# Mutational analysis of a minibinder against a bacterial cyclophilin-like protein

The target is a bacterial cyclophilin-like domain-containing protein.

Target sequence: MLKTLALTLTLLLSFTMAACSSTSGTNAKIDQTTTNVAQTAPTDAVQRIRLTLANQDELILKLNGTRAAEDFLSLLPLELTCKDFNNTEKVAYLPRRLDTQGAPAGFDPQTGSFAYYAPWGNLAFFYRDYSYANSLIELGTVESGIEKLAAFDNDFTIKLERLP

Starting binder sequence: NSVSSLTDEEILEEIKEEANEPNGPDDQLKFLLRKLWDKLARGEISAEQAKEVFELMVKETPGVDAETIAELRRSLEEFIAENQ

Predicted structure:
């Protein structure tokens, strides 16, 4: 069933005027009661999510609260095929691209880095240090157990879920 | 002017030295392109050299399907346009 979902109507909801909605704004940190609409502000709290491997091992990802990381959160839950890339990272392709507006030009990953490679729309879990890569965007880190993810020799399924 | 004194083949060989063990030709080509992008973004090669080296990469990486090659070529062209 092939549907050309040419939603070329990317309605540019020009919100240069964030005030166009009937929101109360974000000033409500002091007066929380009016702020049910002001919840659009970025969260300051580190978000943690669960990564479940094919053998049922569970790892925790700590997200860094960036725009891309928040957009990634909005896709969860996900079940993806994960595969090795260049013997340095495990990658999984997302069903759509993340919003990377304002992200740094690139990133120098370390063992345990959790990132997104914008040009191809994939998550990357680094299990070895790597050099700076342009268009690689940090989303957070694997809290512990990266070696368990590295140990898979073949493609495997992963599940990504918000924590309660 | 002297963005790079290396030939296209020398640039490709330098990039290949960073590969560990790509999983098949698609991943190999993607890895090489990622490294080519880094060189272009750092100003180590010109846009014209980047296009030439990419075509050499395609020639030397048999087994990649044509749709993947077209997507990667488009990515390179878009990157070049953004970095003019």
């Amino acid at each position: 069933m092939l549907k050309t979902l040419a939603l070329t109507l990317t309605l540019l909801l020009s919100f240069t005027m964030a005030a166009c909605s009937s929101t109360s704004g974000t000033n409500a940190k002091i007066d929380q009661t009016t702020t049910n609409v002001a919840q659009t502000a970025p969260t300051d709290a580190v978000q943690r999510i669960r990564l479940t491997l094919a053998n049922q091992d569970e790892l925790i990802l700590k997200l860094n609260g960036t725009r891309a990381a928040e957009d990634f959160l909005s896709l969860l839950p996900l079940e993806l095929t994960c595969k090795d890339f260049n013997n340095t990272e495990k990658v999984a392709y997302l069903p759509r691209r993340l919003d990377t507006q304002g992200a740094p030009a690139g990133f120098d990953p370390q063992t345990g880095s959790f990132a997104y490679y914008a040009p191809w729309g994939n998550l990357a879990f680094f299990y070895r240090d790597y050099s700076y890569a342009n268009s690689l965007i940090e989303l957070g880190t694997v809290e512990s157990g990266i070696e368990k993810l590295a140990a898979f020799d073949n493609d495997f399924t992963i599940k990504l879920e918000r924590l309660p | 002017n002297s963005v790079s004194s290396l030939t296209d083949e020398e640039i490709l060989e330098e990039i290949k030295e960073e590969a560990n063990e790509p999983n098949g030709p698609d991943d190999q080509l993607k890895f090489l392109l990622r490294k080519l992008w880094d060189k272009l973004a750092r100003g180590e090669i010109s846009a014209e050299q980047a296009k030439e080296v990419f075509e050499l990469m395609v020639k030397e990486t048999p087994g990649v399907d044509a749709e993947t090659i077209a997507e990667l070529r488009r990515s390179l062209e878009e990157f070049i346009a953004e970095n003019q």

All structures and outcomes described here are computed, and none has been tested experimentally.

## Helix 2 and the target's aromatic surface

Step 1 introduces R34→K + L72→F into the binder. R34, in helix 2, lies against target F85, Y117, W120 and Y130 and forms a salt bridge with target E89, while L72, in helix 4, touches target W120. The result is a large predicted loss, with no reliable binding mode. Lysine keeps the charge but lacks the flat guanidinium group that suits aromatic neighbors, although the bulkier F72 could also be responsible.

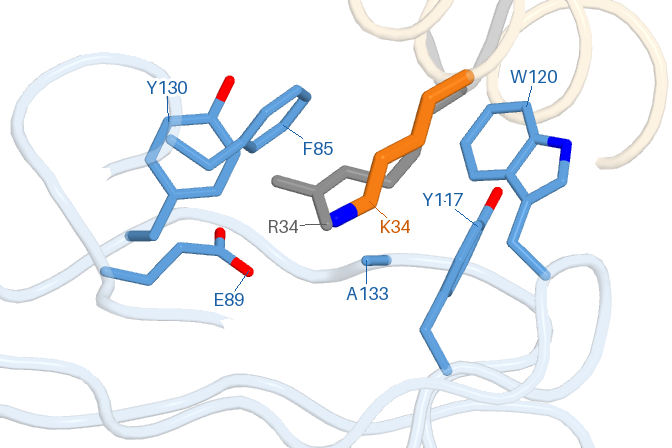
R34→K beside target F85, E89, Y117, W120 and Y130, with the old side chain gray, the new one orange and target residues blue. These views use one predicted model apiece and draw its polar contacts as dashes; the description keeps to bonds found in a majority of the models.

Step 2 combines E21→Q + D38→W. Binder E21, in the loop before helix 2, only grazes target N86 and N87. D38, in helix 2, touches target A133 and hydrogen-bonds to the backbone of target N134. The variant ranks far lower than the parent sequence and cannot be placed with confidence. An indole may be too large for a site where a short polar group meets backbone, but the mutations are not separated.

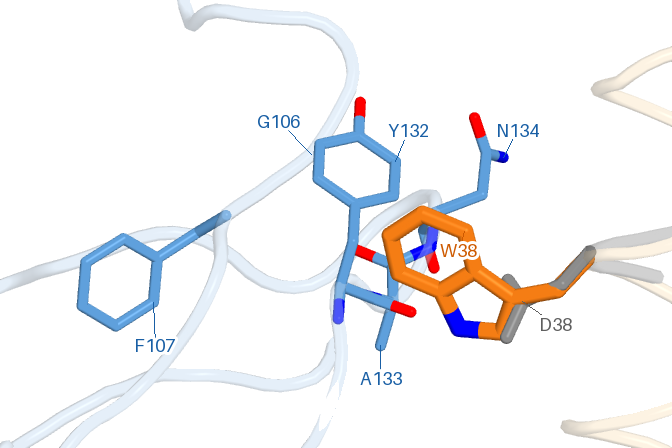
D38→W, overlaid on the parent's pose, near target Y132, A133 and N134.

Step 3 tests K30→Y + F31→V in helix 2. Binder K30 rests against target F85 and W120 and hydrogen-bonds to Y93, and binder F31 meets target F85, N86 and Y130. The pair is expected to hurt, and the binding geometry becomes uncertain. Valine probably covers less of the aromatic surface, while tyrosine removes a charge and may fit less readily than a flexible lysine.

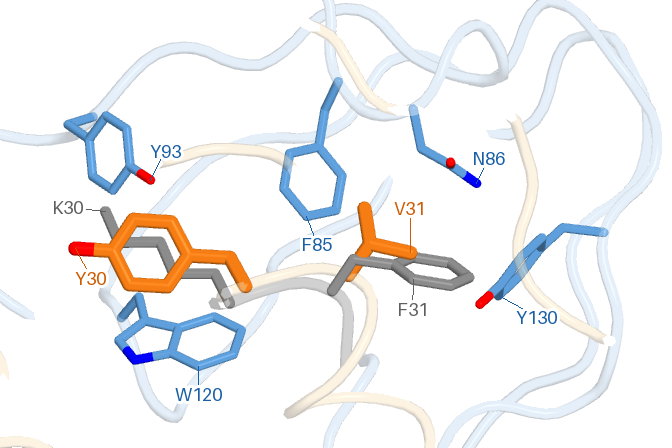
K30→Y + F31→V, overlaid on the parent's pose, with target F85, N86, Y93, W120 and Y130.

## The loop facing target N86 and N87

Step 4 makes N20→G + E21→N. Binder N20 touches target N86 and forms a backbone hydrogen bond with it, whereas E21 makes only marginal contact. This is a predicted gain, and the variant becomes the parent sequence. The binder shifts, and G20 now just brushes target N86. N21 forms backbone hydrogen bonds with target N86 and N87 and lies against N87, which also gains a hydrogen bond from binder N23. Binder W37 loses contact with target Y117 and W120. Glycine's flexibility and a shorter, neutral residue at 21 may together let the loop settle more closely.

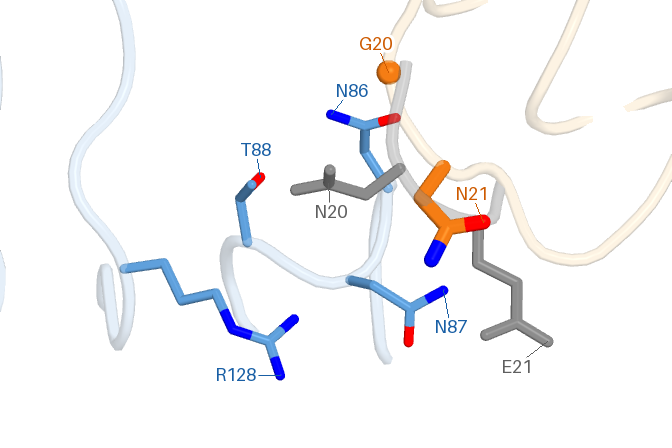
N20→G + E21→N beside target N86 and N87.

In step 5, N21→E + E71→D restores glutamate at the loop position that bonds to target N86 and N87, and shortens a helix 4 residue with no persistent target contact. These mutations are predicted to destabilize the complex strongly. E21 retains the backbone bonds, but the pose moves. Binder N23 loses its hydrogen bond to target N87, while binder F79 reaches target N134. The loop may prefer asparagine at 21, though aspartate at 71 could also weaken helix 4.

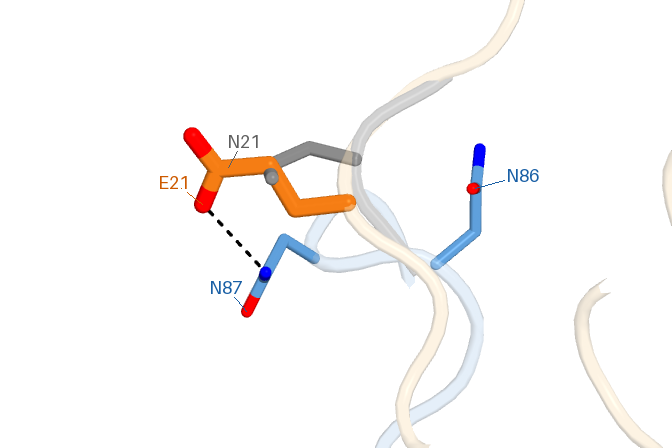
N21→E beside target N86 and N87.

## Along the binding face of helix 2

Step 6 pairs L33→M + D38→H. Binder L33 contacts target W120, and D38 hydrogen-bonds to the target's N134 backbone. The variant ranks far lower, without a dependable model of the complex. Like tryptophan, histidine puts a ring at 38, where room may be limited. Methionine might also offer W120 a less well-defined surface.

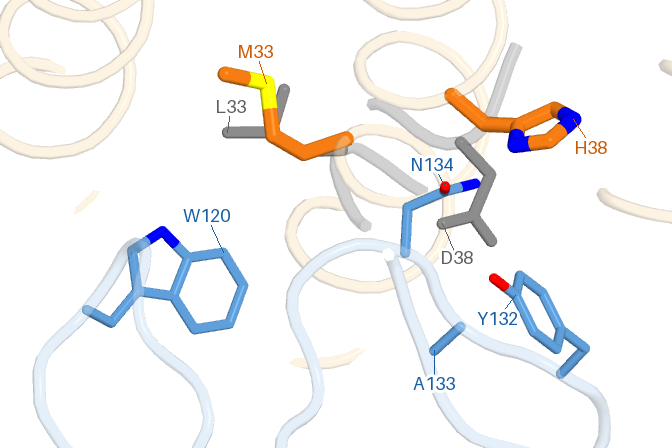
L33→M + D38→H, overlaid on the parent's pose, with target W120, Y132, A133 and N134.

Step 7 applies P22→A + K30→E. Binder P22 sits at the fringe of target N86 and N87, and K30 lies along target F85 and W120. A large predicted loss follows, and the binder's placement is unresolved. Glutamate is shorter than lysine and brings negative charge toward aromatic faces, which generally favor cations. Removing proline may also loosen the loop.

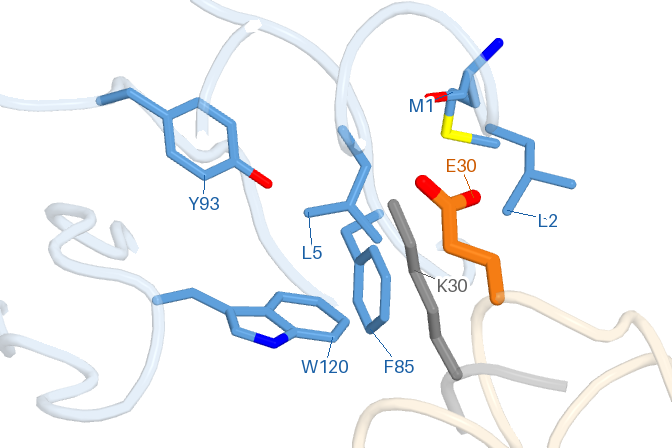
K30→E with target F85, Y93 and W120 among the residues drawn.

Step 8, R34→L + E71→S, replaces the arginine that pairs with target E89 among the aromatic rings, together with a residue that has no steady contact. The combination is predicted to be strongly deleterious and yields no trustworthy pose. Leucine is hydrophobic but cannot form the salt bridge, making position 34 the likelier cause.

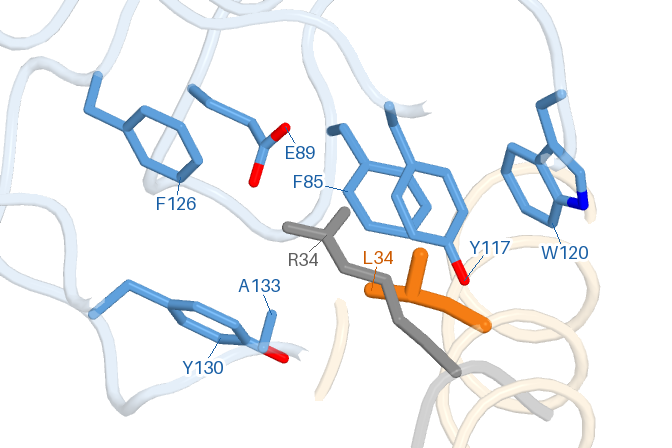
R34→L with target F85, E89, Y117, W120 and Y130.

Step 9 tests R34→L + A41→R, again replacing the partner of target E89 and also enlarging a helix 2 alanine that touches target N134. It is expected to hurt severely, and again no binding mode is well supported. The recurrence with a different second mutation implicates L34 and leaves the effect of R41 unknown.

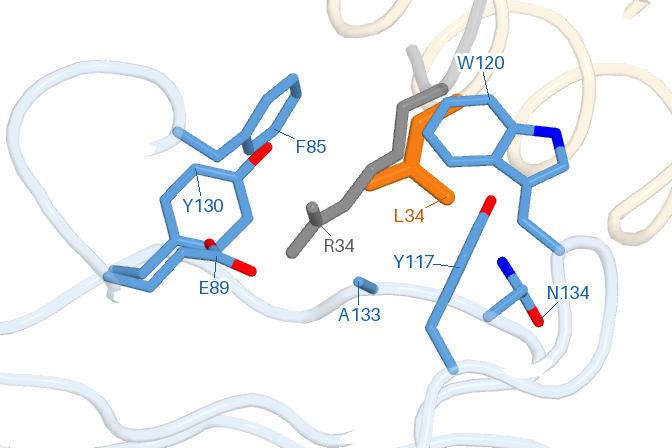
R34→L, overlaid on the parent's pose, with target F85, E89, Y117, W120 and Y130.

Step 10 makes R34→D + D38→N, altering both the salt bridge to target E89 and the residue bonded to the target's N134 backbone. The variant ranks far lower and has no credible docked arrangement. Aspartate would put like charge near E89 and leave the aromatic surface poorly covered, which could mask any effect of N38.

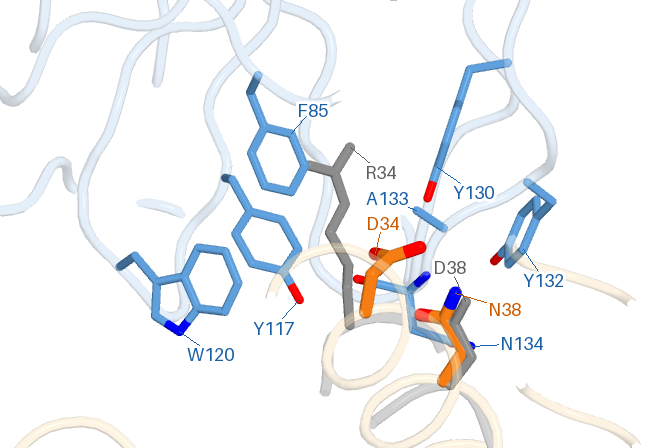
R34→D + D38→N, overlaid on the parent's pose, with target F85, Y117, W120, Y130 and N134.

## The end of helix 2 near target P119 and N134

Step 11 combines W37→F + D38→N. In the parent sequence, W37 touches target P119 and D38 bonds to the target's N134 backbone. The result is a large predicted gain, and both mutations are carried forward. F37 contacts target W120 as well as P119, and N38 hydrogen-bonds to the backbone of target Y132 and N134. Binder E18 gains a hydrogen bond to target S131, and binder D27 gains one to the target's N86 backbone, despite approaching the like-charged target D84. The smaller ring may seat better, and an amide can donate hydrogen bonds as well as accept them, unlike a carboxylate. Neither mutation can be credited alone.

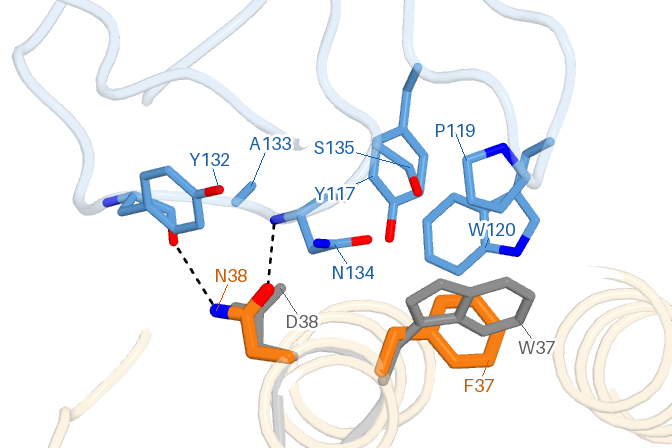
W37→F + D38→N with target P119, W120, Y132 and N134.

## The loop and the interface periphery

Step 12 introduces P22→F + I45→V. Binder P22 lightly touches target N86 and N87, while I45, in a later loop, has no lasting target contact. The pair is expected to hurt. F22 does lie against target N86, so the contacts do not explain the loss. Proline's restraint on the loop may matter more than the added surface.

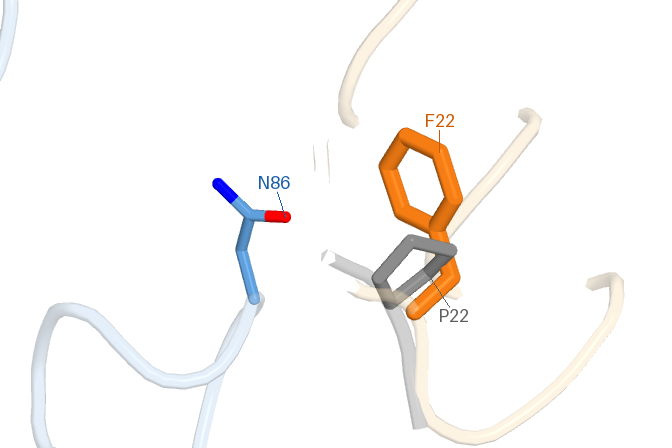
P22→F beside target N86.

Step 13 tests P22→F + N83→H, joining the same loop mutation to one at a helix 4 position that stays clear of the target. This variant also ranks lower. F22 again meets target N86, H83 skims target N134 and S135, and binder F31 gains contact with target F85. However, hydrogen bonds disappear between binder E18 and target S131, and between binder N23 and target D84 and N87. The shared mutation suggests that phenylalanine suits this loop less well than proline.

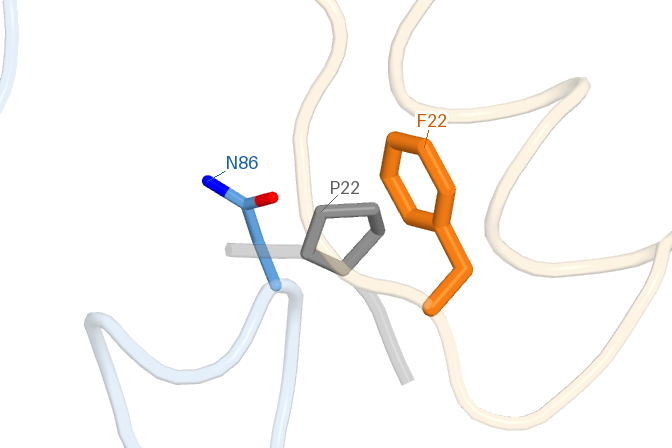
P22→F in the step 13 variant, beside target N86.

Step 14 makes G20→H + P22→S, at loop residues that both approach target N86 only loosely. The mutations are predicted to destabilize the complex. H20 forms a backbone hydrogen bond with target N86, and S22 grazes target N87. Binder N23 loses its bond to target N87, and binder D27 loses both its bond to the N86 backbone and its proximity to target D84. Replacing glycine and proline together probably changes the loop's preferred shape at its neighbors' expense.

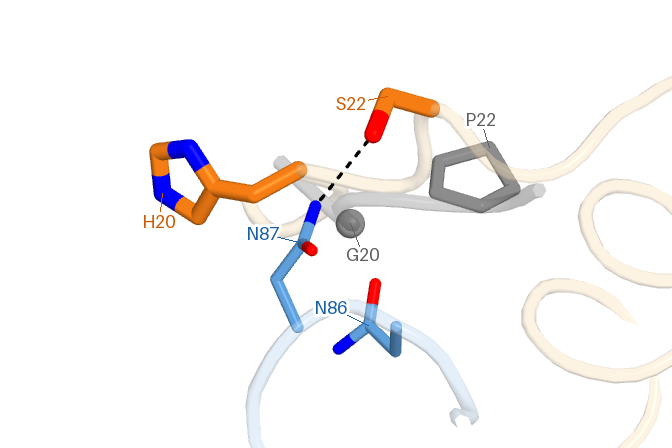
G20→H + P22→S near target N86 and N87, with the parent overlaid on the variant's pose.

Step 15 applies K59→E + A70→V in helices 3 and 4, where neither residue steadily contacts the target. The pair is predicted to be neutral, and the parent sequence is retained. The new side chains also stay out of the interface, which probably explains why even a charge reversal is tolerated.

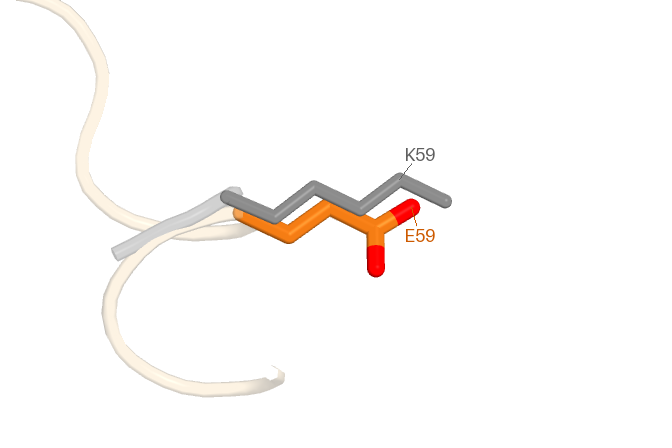
K59→E, with no target residue close enough to be drawn.

## Helix 2 near target W120 and Y132

Step 16 tests F37→W + R42→K. Binder F37 lies against target P119 and W120, and R42 only brushes target Y132. The outcome is a large predicted loss. The pose shifts, and W37 keeps P119 and hydrogen-bonds to target S135 but no longer touches W120. K42 makes no steady contact. Hydrogen bonds from binder R34 to target Y130 and from binder S75 to target W120 are lost. Because N38 is still present, this supports a role for F37 in the earlier gain, although R42→K may contribute to the loss.

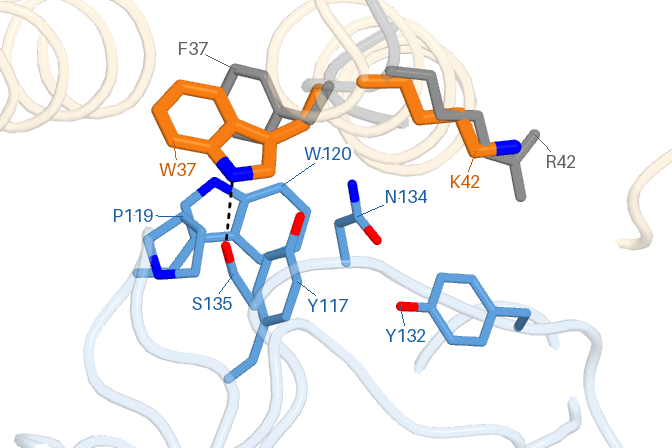
F37→W + R42→K with target P119, W120, Y132 and S135.

## Interface preferences of the target

The best design is the step 11 variant, which carries N20→G + E21→N + W37→F + D38→N. It ranks far higher than the start, and its interface is predicted with confidence.

Final binder sequence: NSVSSLTDEEILEEIKEEAGNPNGPDDQLKFLLRKLFNKLARGEISAEQAKEVFELMVKETPGVDAETIAELRRSLEEFIAENQ

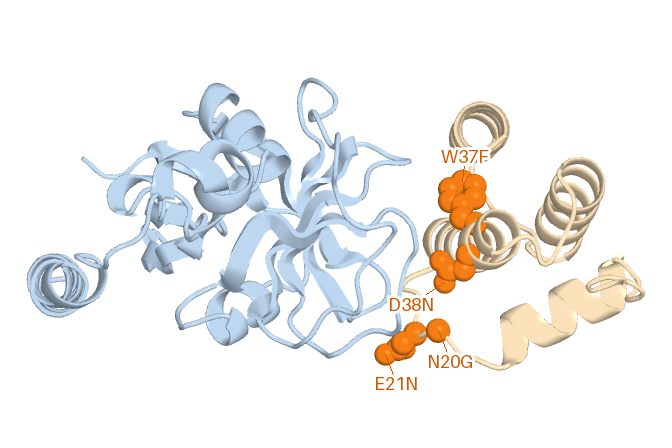
The final complex, with the target pale blue, the binder pale orange and side chains that differ from the start as orange spheres.

The predictions favor a helix laid across the target's aromatic surface, with arginine at binder position 34 pairing with target E89 and contacting F85, Y117 and Y130. Around it, they favor a long cationic side chain at 30, phenylalanine at 31 and leucine at 33, although these were only tested in paired mutations. Target P119 and W120 appear to prefer phenylalanine to tryptophan at binder position 37, and the target backbone at Y132 and N134 suits a small amide at 38.

At target N86 and N87, the favored binder loop has G20, N21 and P22, with N23 and D27 adding hydrogen bonds. Helix 4 completes the modelled interface: binder L72 and S75 meet target W120, F79 meets target P119, and E78 forms a salt bridge with target R97.

The predictions argue against replacing R34, placing acidic residues at 21 or 30, putting rings at 38, and trading the loop's glycine or proline for an extra local contact.